A tyrosine projects from a loop of the enzyme nitrilase, offering both an aromatic face and a hydroxyl group to a partner. Nearby lie a largely hydrophobic surface and a strand whose backbone is free to pair. A 63-residue minibinder was modelled against this site.

Target sequence: MYLGEGDGSTLTVVDTPYGKMGSLICWENYMPLARTALYAKGVKLYIAPTADSREEWQATMKHIALEGRCFVIGCNQYVEKNMYPTDLNYYKELDAEPEIMCPGGSCIVDPFGKYVAGPIFNKEEMLIADLDLEKIVLSRLDFDSEGHYSRPDVFELIVHE

Starting binder: MSLKFSRQLIAIRPNGSDDVVIVSNTLDVDDDGDSSVTVRFPDDDEEISITFSADGVTVERRR

Structure prediction before any mutation:
């Protein structure tokens, strides 16, 4: 994945029956301008895929939910060593890896920064959550009126496509 | 060769509806290959999938 070498076409927001949905993949979620571009396009359901299972990633998920006043769906990879076929040419290279190679961390965070589901670590699982989409509207009226849109006279974001 | 992993799944019910939206992150592990996120919306007449990847956004409809 090479957002730094590409253009803004990967910053696409798609209409769904439940609101606008967008995603940044992997380390793109650490790019403040990329996140801002998605927010400016009206994202309500922010998909944040990664293999990063560190606790610090959970902080990023909550930050994005608060920053963007959107639901964040952290869809993490969960990988165990025994999931690999034993006949792969590089199977012996796995000997140095732990049994759980990607512990997961999938979660859902609401626009107030609270977990609705997860995070789950160290197991396969389906997270099931009811999303109260009214929280998006409430979070943008009550707590964000003094925030990031206060100064369009100072800041302009330009995304080249 | 393509090896795909999808072992933590997310099922969302917007506003408590009977519709279940499935989000998965599929890893293609050949040489640390790309991953993609697929969002599926069930419908009585068709299913709609939105896939987010490094190649962009793909929308598919199945009848």
């Amino acid at each position: 994945m090479y957002l730094g070498e590409g253009d803004g076409s990967t910053l696409t927001v798609v209409d769904t029956p439940y609101g606008k949905m967008g995603s940044l993949i992997c380390w793109e979620n650490y790019m403040p301008l990329a996140r801002t571009a998605l927010y400016a396009k009206g994202v309500k359901l922010y998909i944040a895929p990664t293999a990063d299972s560190r606790e610090e990633w959970q902080a990023t998920m909550k930050h994005i939910a608060l920053e963007g006043r959107c639901f964040v769906i952290g869809c993490n990879q969960y990988v165990e060593k025994n999931m690999y076929p034993t006949d792969l040419n590089y199977y012996k290279e796995l000997d140095a890896e732990p049994e759980i190679m990607c512990p997961g961390g999938s979660c859902i965070v609401d626009p107030f920064g609270k977990y609705v589901a997860g995070p789950i670590f160290n197991k396969e699982e389906m997270l099931i959550a009811d999303l109260d989409l009214e929280k998006i509207v409430l979070s943008r009226l009550d707590f964000d009126s003094e925030g990031h849109y206060s100064r369009p006279d100072v800041f302009e974001l330009i995304v080249h496509e | 060769m393509s090896l795909k992993f999808s072992r933590q799944l997310i099922a969302i019910r917007p506003n408590g509806s009977d519709d279940v939206v499935i989000v998965s992150n599929t890893l293609d592990v050949d040489d640390d290959g790309d991953s993609s996120v697929t969002v599926r919306f069930p419908d009585d007449d068709e299913e709609i999938s939105i896939t987010f990847s490094a190649d962009g956004v793909t929308v598919e409809r199945r009848r």

All structures and outcomes here were computed rather than measured, with each edit's effect inferred from how a predictive model rated the interface.

In the starting design, the binder's first strand paired with the target from Glu125 to Leu131, while binder Pro14 and Phe41 lay against that tyrosine, Tyr18. Edits always refer to the binder, and each mutant was made from and compared with the baseline, the best design up to that point.

## Mutant 1

S35T and F41R together were expected to help. In a binder loop, Ser35 had only grazed the target's Gln77, whereas threonine, with its extra methyl group, rested against the target's Pro49. On the third strand, Phe41 had covered target Thr16 and Tyr18, and the arginine lay against Pro17 instead. Neither edit was tested alone, so the credit could not be divided. Both were carried forward as the new baseline.

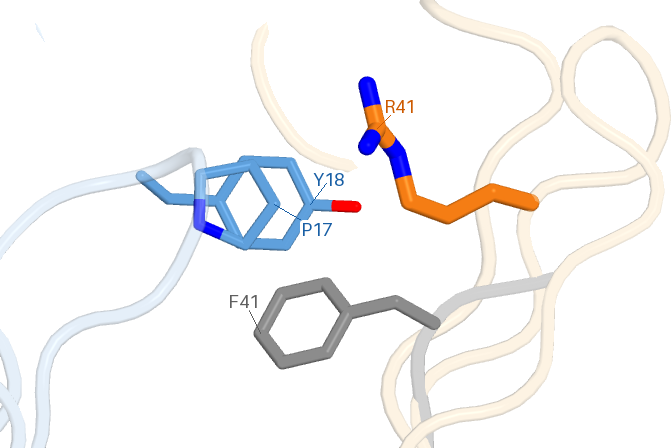
F41R near target Pro17 and Tyr18, with the old binder laid onto the new pose, the old side chain gray, the new one orange and target residues blue. Throughout, dashed lines are the polar contacts of just the one model drawn; the text follows the consensus of the predictions, so the two can differ.

## Mutant 2

A11V, D19T and R41M were expected to hurt, and were dropped. Valine kept the first strand's backbone pairing and added contact with target Ile128, while methionine traded target Pro17 for Thr16 and Tyr18. Binder Asp19, in a loop, had hydrogen-bonded to Tyr18, but threonine merely touched it. Losing that bond may have outweighed the added hydrophobic contact.

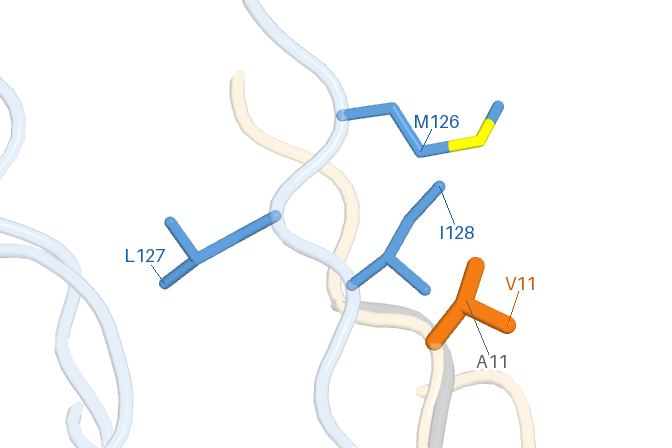
A11V beside target Met126, Leu127 and Ile128.

## Mutant 3

The expected effect of V37A with R61Y was to hurt, so the baseline stood. Position 61, on the fifth strand, made no lasting contact as either residue. On the third strand, Val37 had touched target Met21, while alanine met Pro49 instead. The smaller side chain probably filled this hydrophobic surface less well.

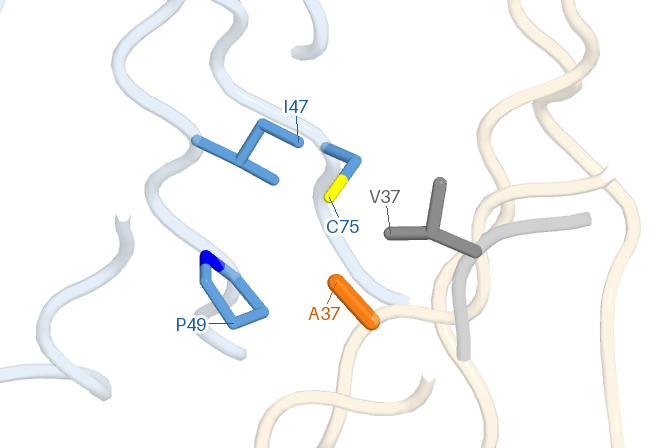
V37A near target Ile47, Pro49 and Cys75, with the old binder superimposed on the new pose.

## Mutant 4

F5Y, A11R and N25Q were expected to make little difference, and were not kept. The loop residue Phe5 had lain against target Val79, Met83 and Tyr84, contacts that tyrosine gave up. Arginine preserved the backbone pairing at position 11. Glutamine, like the loop's Asn25 before it, hydrogen-bonded to the backbone of target Thr50 and Cys75, and it added a bond to Gln77. Either the Phe5 contacts mattered little, or gains and losses cancelled.

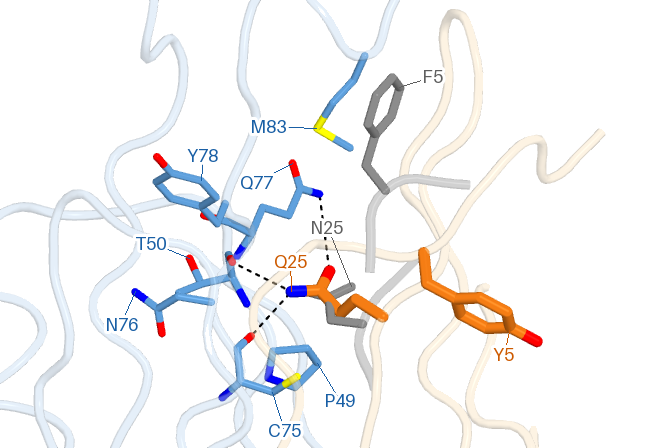
N25Q and F5Y, with target Thr50, Cys75, Gln77 and Met83 among the residues drawn.

## Mutant 5

Combining S24N, R41F and D43F was expected to help, and all three edits entered the baseline. On the second strand, Ser24 had scarcely reached target Cys75. The longer asparagine hydrogen-bonded to the backbone of Thr50 and Cys75, a role previously held by binder Asn25. On the third strand, the restored Phe41 touched target Pro17 and Tyr18, and Phe43 met Pro17, where aspartate had made no stable contact. Aromatic rings stack well against proline, which may have contributed.

The binder also settled differently, bringing its Ser17 and Val20 against target Tyr18 and its Ile22 against Ile73. With so much changing, no single edit could be credited.

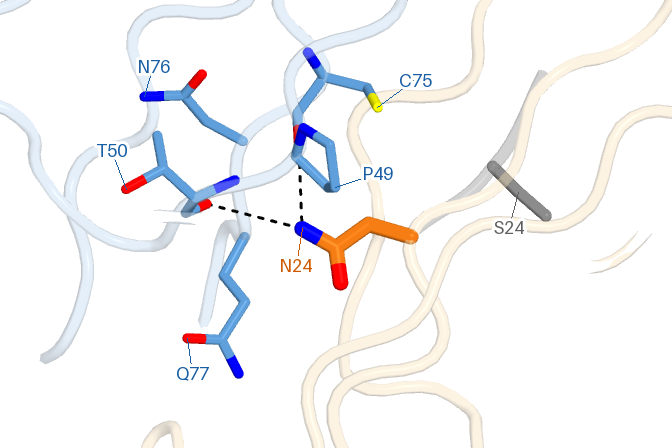
S24N among target Pro49, Thr50, Cys75, Asn76 and Gln77.

## Mutant 6

N24S and A54E were expected to hurt. Serine lost the asparagine's bonds to target Thr50 and Cys75, while loop position 54 remained at the fringe of the interface. The binder moved, and its Ser17, Val20 and Ile22 lost their newly gained contacts. This suggested that the amide of Asn24 helped hold that arrangement, although the glutamate could also have played a part. The baseline was retained.

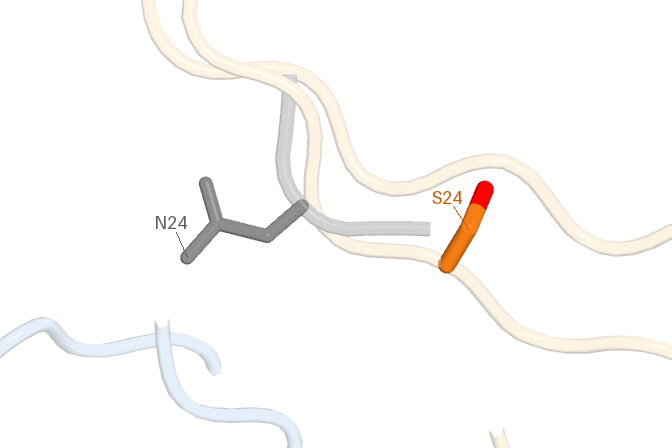
N24S, with the old binder overlaid on the new pose and no target residue near enough to draw.

## Mutant 7

T35I, F41W and F52L were expected to hurt badly, and none was adopted. Isoleucine kept Thr35's contacts with target Ile25 and Pro49 but lost Cys26. Tryptophan stayed on target Tyr18 but exchanged Pro17 for Thr16. On the fourth strand, Phe52 had spanned target Val14, Met21, Gly22 and Ser23, whereas leucine reached only Ile25. A flat ring can lie close over a glycine, and the branched leucine was probably a poor substitute.

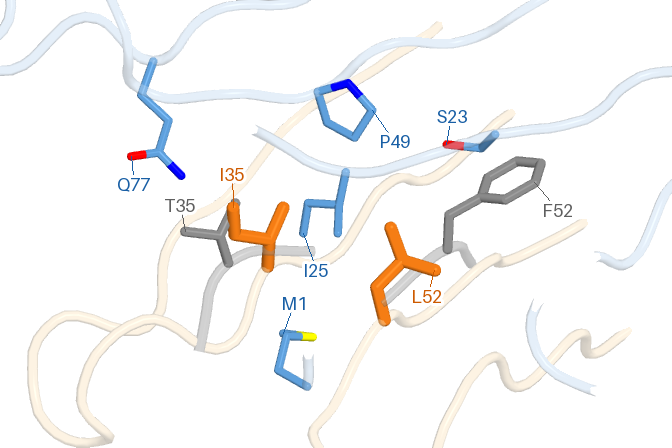
F52L and T35I near target Ser23, Ile25, Pro49 and Gln77, with the old binder laid over the new pose.

## Mutant 8

With L9Y, V39I and F52W, the edits were expected to hurt, leaving the baseline in place. Tyrosine preserved Leu9's strand pairing and its contact with target Met126. Isoleucine, on the third strand, kept target Met21 and added Ile47. Tryptophan, however, left Val14, Met21 and Gly22 for target Tyr2, Ile25 and Pro49, retaining only Ser23 as the binder repositioned. Aromatic character alone thus seemed insufficient at position 52.

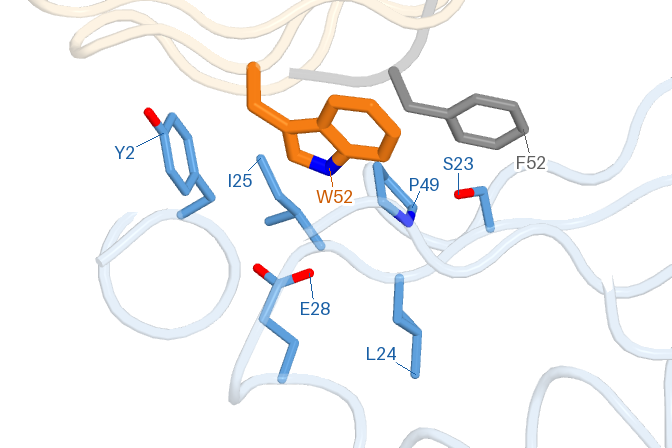
F52W near target Tyr2, Ser23, Ile25 and Pro49, with the old binder superimposed on the new pose.

## Mutant 9

A11E and R13D, both on the first strand, were expected to hurt and were discarded. The backbone pairing survived at both positions, and glutamate touched target Met126. Arg13 had lain against target Asp130, so aspartate placed one negative charge beside another. Repulsion was a plausible cause, though the two edits were not separated.

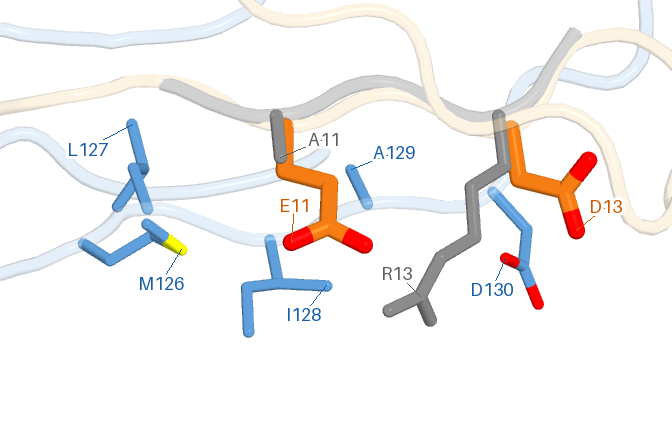
R13D and A11E along the target strand from Met126 to Asp130.

## Mutant 10

The pair L9P and P42E was expected to hurt. Leu9 had formed backbone hydrogen bonds with target Glu125 and Leu127. Proline, which has no amide hydrogen to donate, lost the bond to Glu125, and the binder moved on the target. On the third strand, Pro42 had only brushed target Tyr18, and glutamate found no partner. The interrupted pairing seemed the likelier fault, and neither edit was kept.

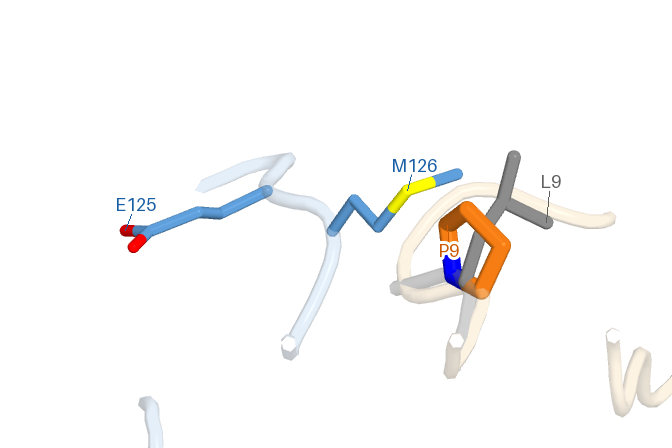
L9P opposite target Glu125 and Met126.

## Mutant 11

L9D, R13T and F52L were expected to hurt severely, so the baseline held. Aspartate lost Leu9's contact with target Met126 and its backbone bond to Glu125, consistent with a short, charged group being ill suited beside a methionine. Thr13 kept its pairing and hydrogen-bonded to target Asp130. Leu52 retained only target Ser23, again leaving the patch beneath the phenylalanine largely uncovered.

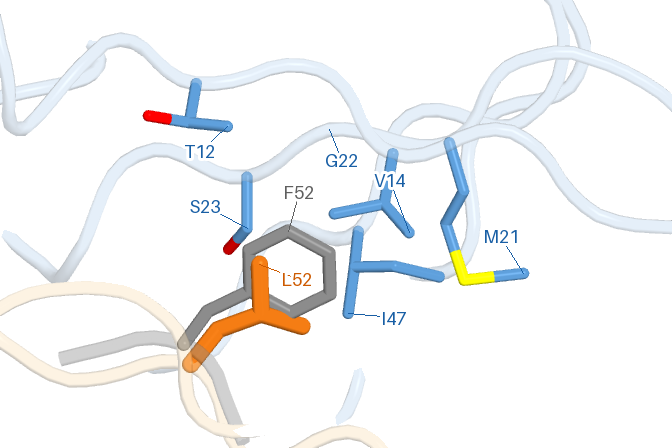
F52L over target Val14, Met21, Gly22 and Ser23.

## Mutant 12

The loop edits T26S and D28I were expected to hurt and were set aside. Thr26 had rested against target Gln77, which the smaller serine hardly reached. Asp28 had skimmed the same residue, and isoleucine made no persistent contact. Binder Ser17, Val20 and Ile22 also lost their contacts with target Tyr18 and Ile73, a wider change that these small local losses did not readily explain.

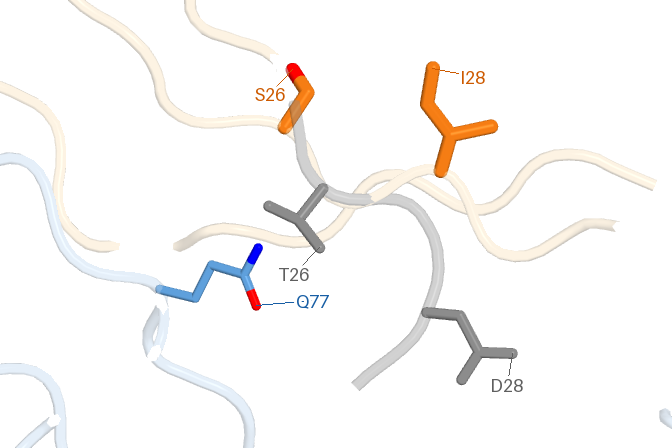
T26S and D28I near target Gln77.

## Mutant 13

Together, R13M, T26L and F41Q were expected to hurt greatly, and the baseline was unchanged. Methionine kept the strand pairing and added contact with target Ile128, but removed the positive charge beside Asp130. Leucine made only glancing contact with target Gln77. Glutamine left target Pro17 and Tyr18 for Thr16. Lost packing at that loop may have contributed, though the benefit expected for Mutant 1 showed that a ring at position 41 was not always required.

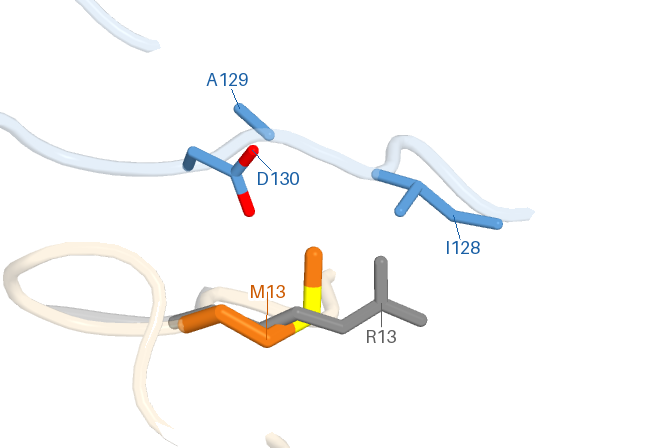
R13M beside target Ile128, Ala129 and Asp130.

## Mutant 14

R7I, N24D and V29A were expected to hurt substantially and were not carried forward. Just before the first strand, isoleucine kept Arg7's backbone bond to target Glu125 but could not form its salt bridge with Glu124. Asp24 lost the bonds to target Thr50 and Cys75, probably because a carboxylate cannot donate to backbone carbonyls as an amide can. Alanine gave up the loop contacts of Val29 with target Val79 and Cys102. Any of these losses could have mattered.

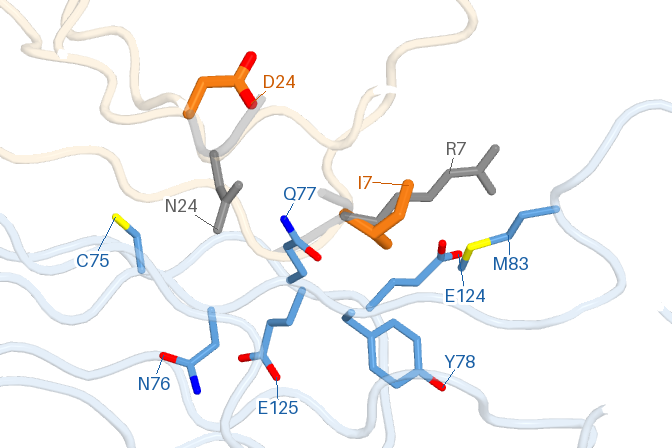
R7I and N24D, with target Cys75, Met83, Glu124 and Glu125 among the residues drawn.

## Mutant 15

For D32A with F52M, the expectation was that they would hurt markedly, and both were dropped. Alanine lost the contact that the loop residue Asp32 had made with target Cys26. Methionine still touched target Gly22 and Ser23 but no longer Val14 or Met21. Like leucine and tryptophan, it covered only part or none of the phenylalanine's footprint, suggesting a preference for that particular shape.

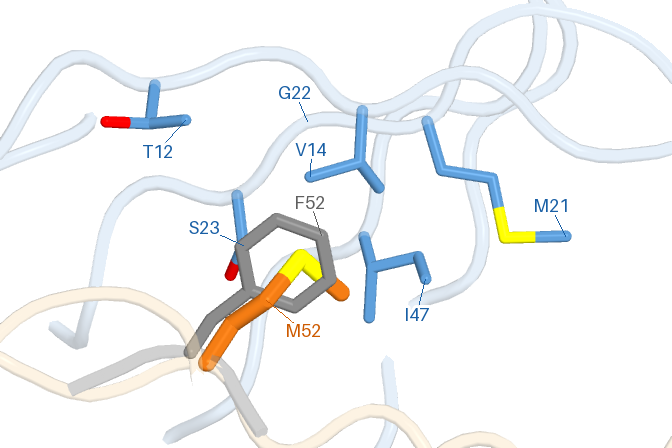
F52M above target Val14, Met21, Gly22 and Ser23.

## Mutant 16

I12T, R13N and S17Y were expected to hurt considerably, and the baseline remained. Ile12 had nestled against target Ile73 and Leu131. Threonine instead took over position 13's backbone bonds to Ala129 and Leu131, while Asn13 moved to target Tyr18 and the binder's Tyr17 lost touch with it. Binder Arg7 and Gln8 lost hydrogen bonds as well. The first strand had apparently slipped by one residue, perhaps for want of its hydrophobic anchor.

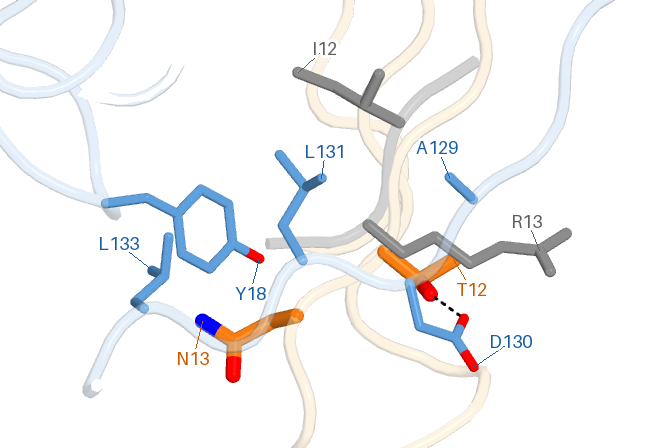
I12T and R13N near target Tyr18, Ala129, Asp130 and Leu131, with the old binder overlaid on the new pose.

## The best design and its interface

Mutant 5 was the best overall, with a confidently predicted interface that was rated far above that of the start. It carried S24N, S35T and D43F, position 41 having returned to phenylalanine.

Final binder: MSLKFSRQLIAIRPNGSDDVVIVNNTLDVDDDGDTSVTVRFPFDDEEISITFSADGVTVERRR

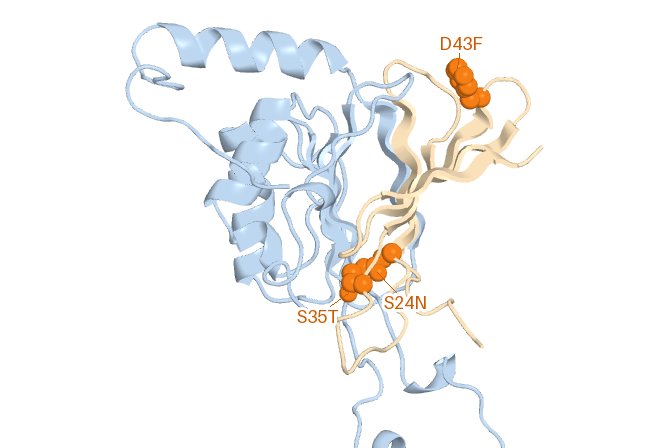
The whole final complex, with the target pale blue, the binder pale orange and side chains that differ from the start as orange spheres.

The predictions favored a binder paired along the target's Glu125 to Leu131 through positions 7, 9, 11, 13 and 15. Binder Gln8 supplied hydrogen bonds around target Gly105 and Ser106, hydrophobic Ile10 and Ile12 lay against Ile73 and its neighbors, and Arg7 and Arg13 faced the acidic Glu124 and Asp130. Elsewhere they favored an amide at position 24 for the backbone of target Thr50 and Cys75, and phenylalanine at 52 over Val14 and Met21 to Ser23. The best design also placed phenylalanines 41 and 43 at the target's Pro17 and Tyr18 loop, with the branched Thr35 and Val37 against Pro49.

The predictions disfavored designs with proline or aspartate at position 9, a negative charge facing target Asp130, a polar residue at 12, serine or aspartate at 24, or any tested replacement of Phe52. Because every mutant combined edits, these preferences remained inferences, firmest where the same position told a consistent story across several mutants.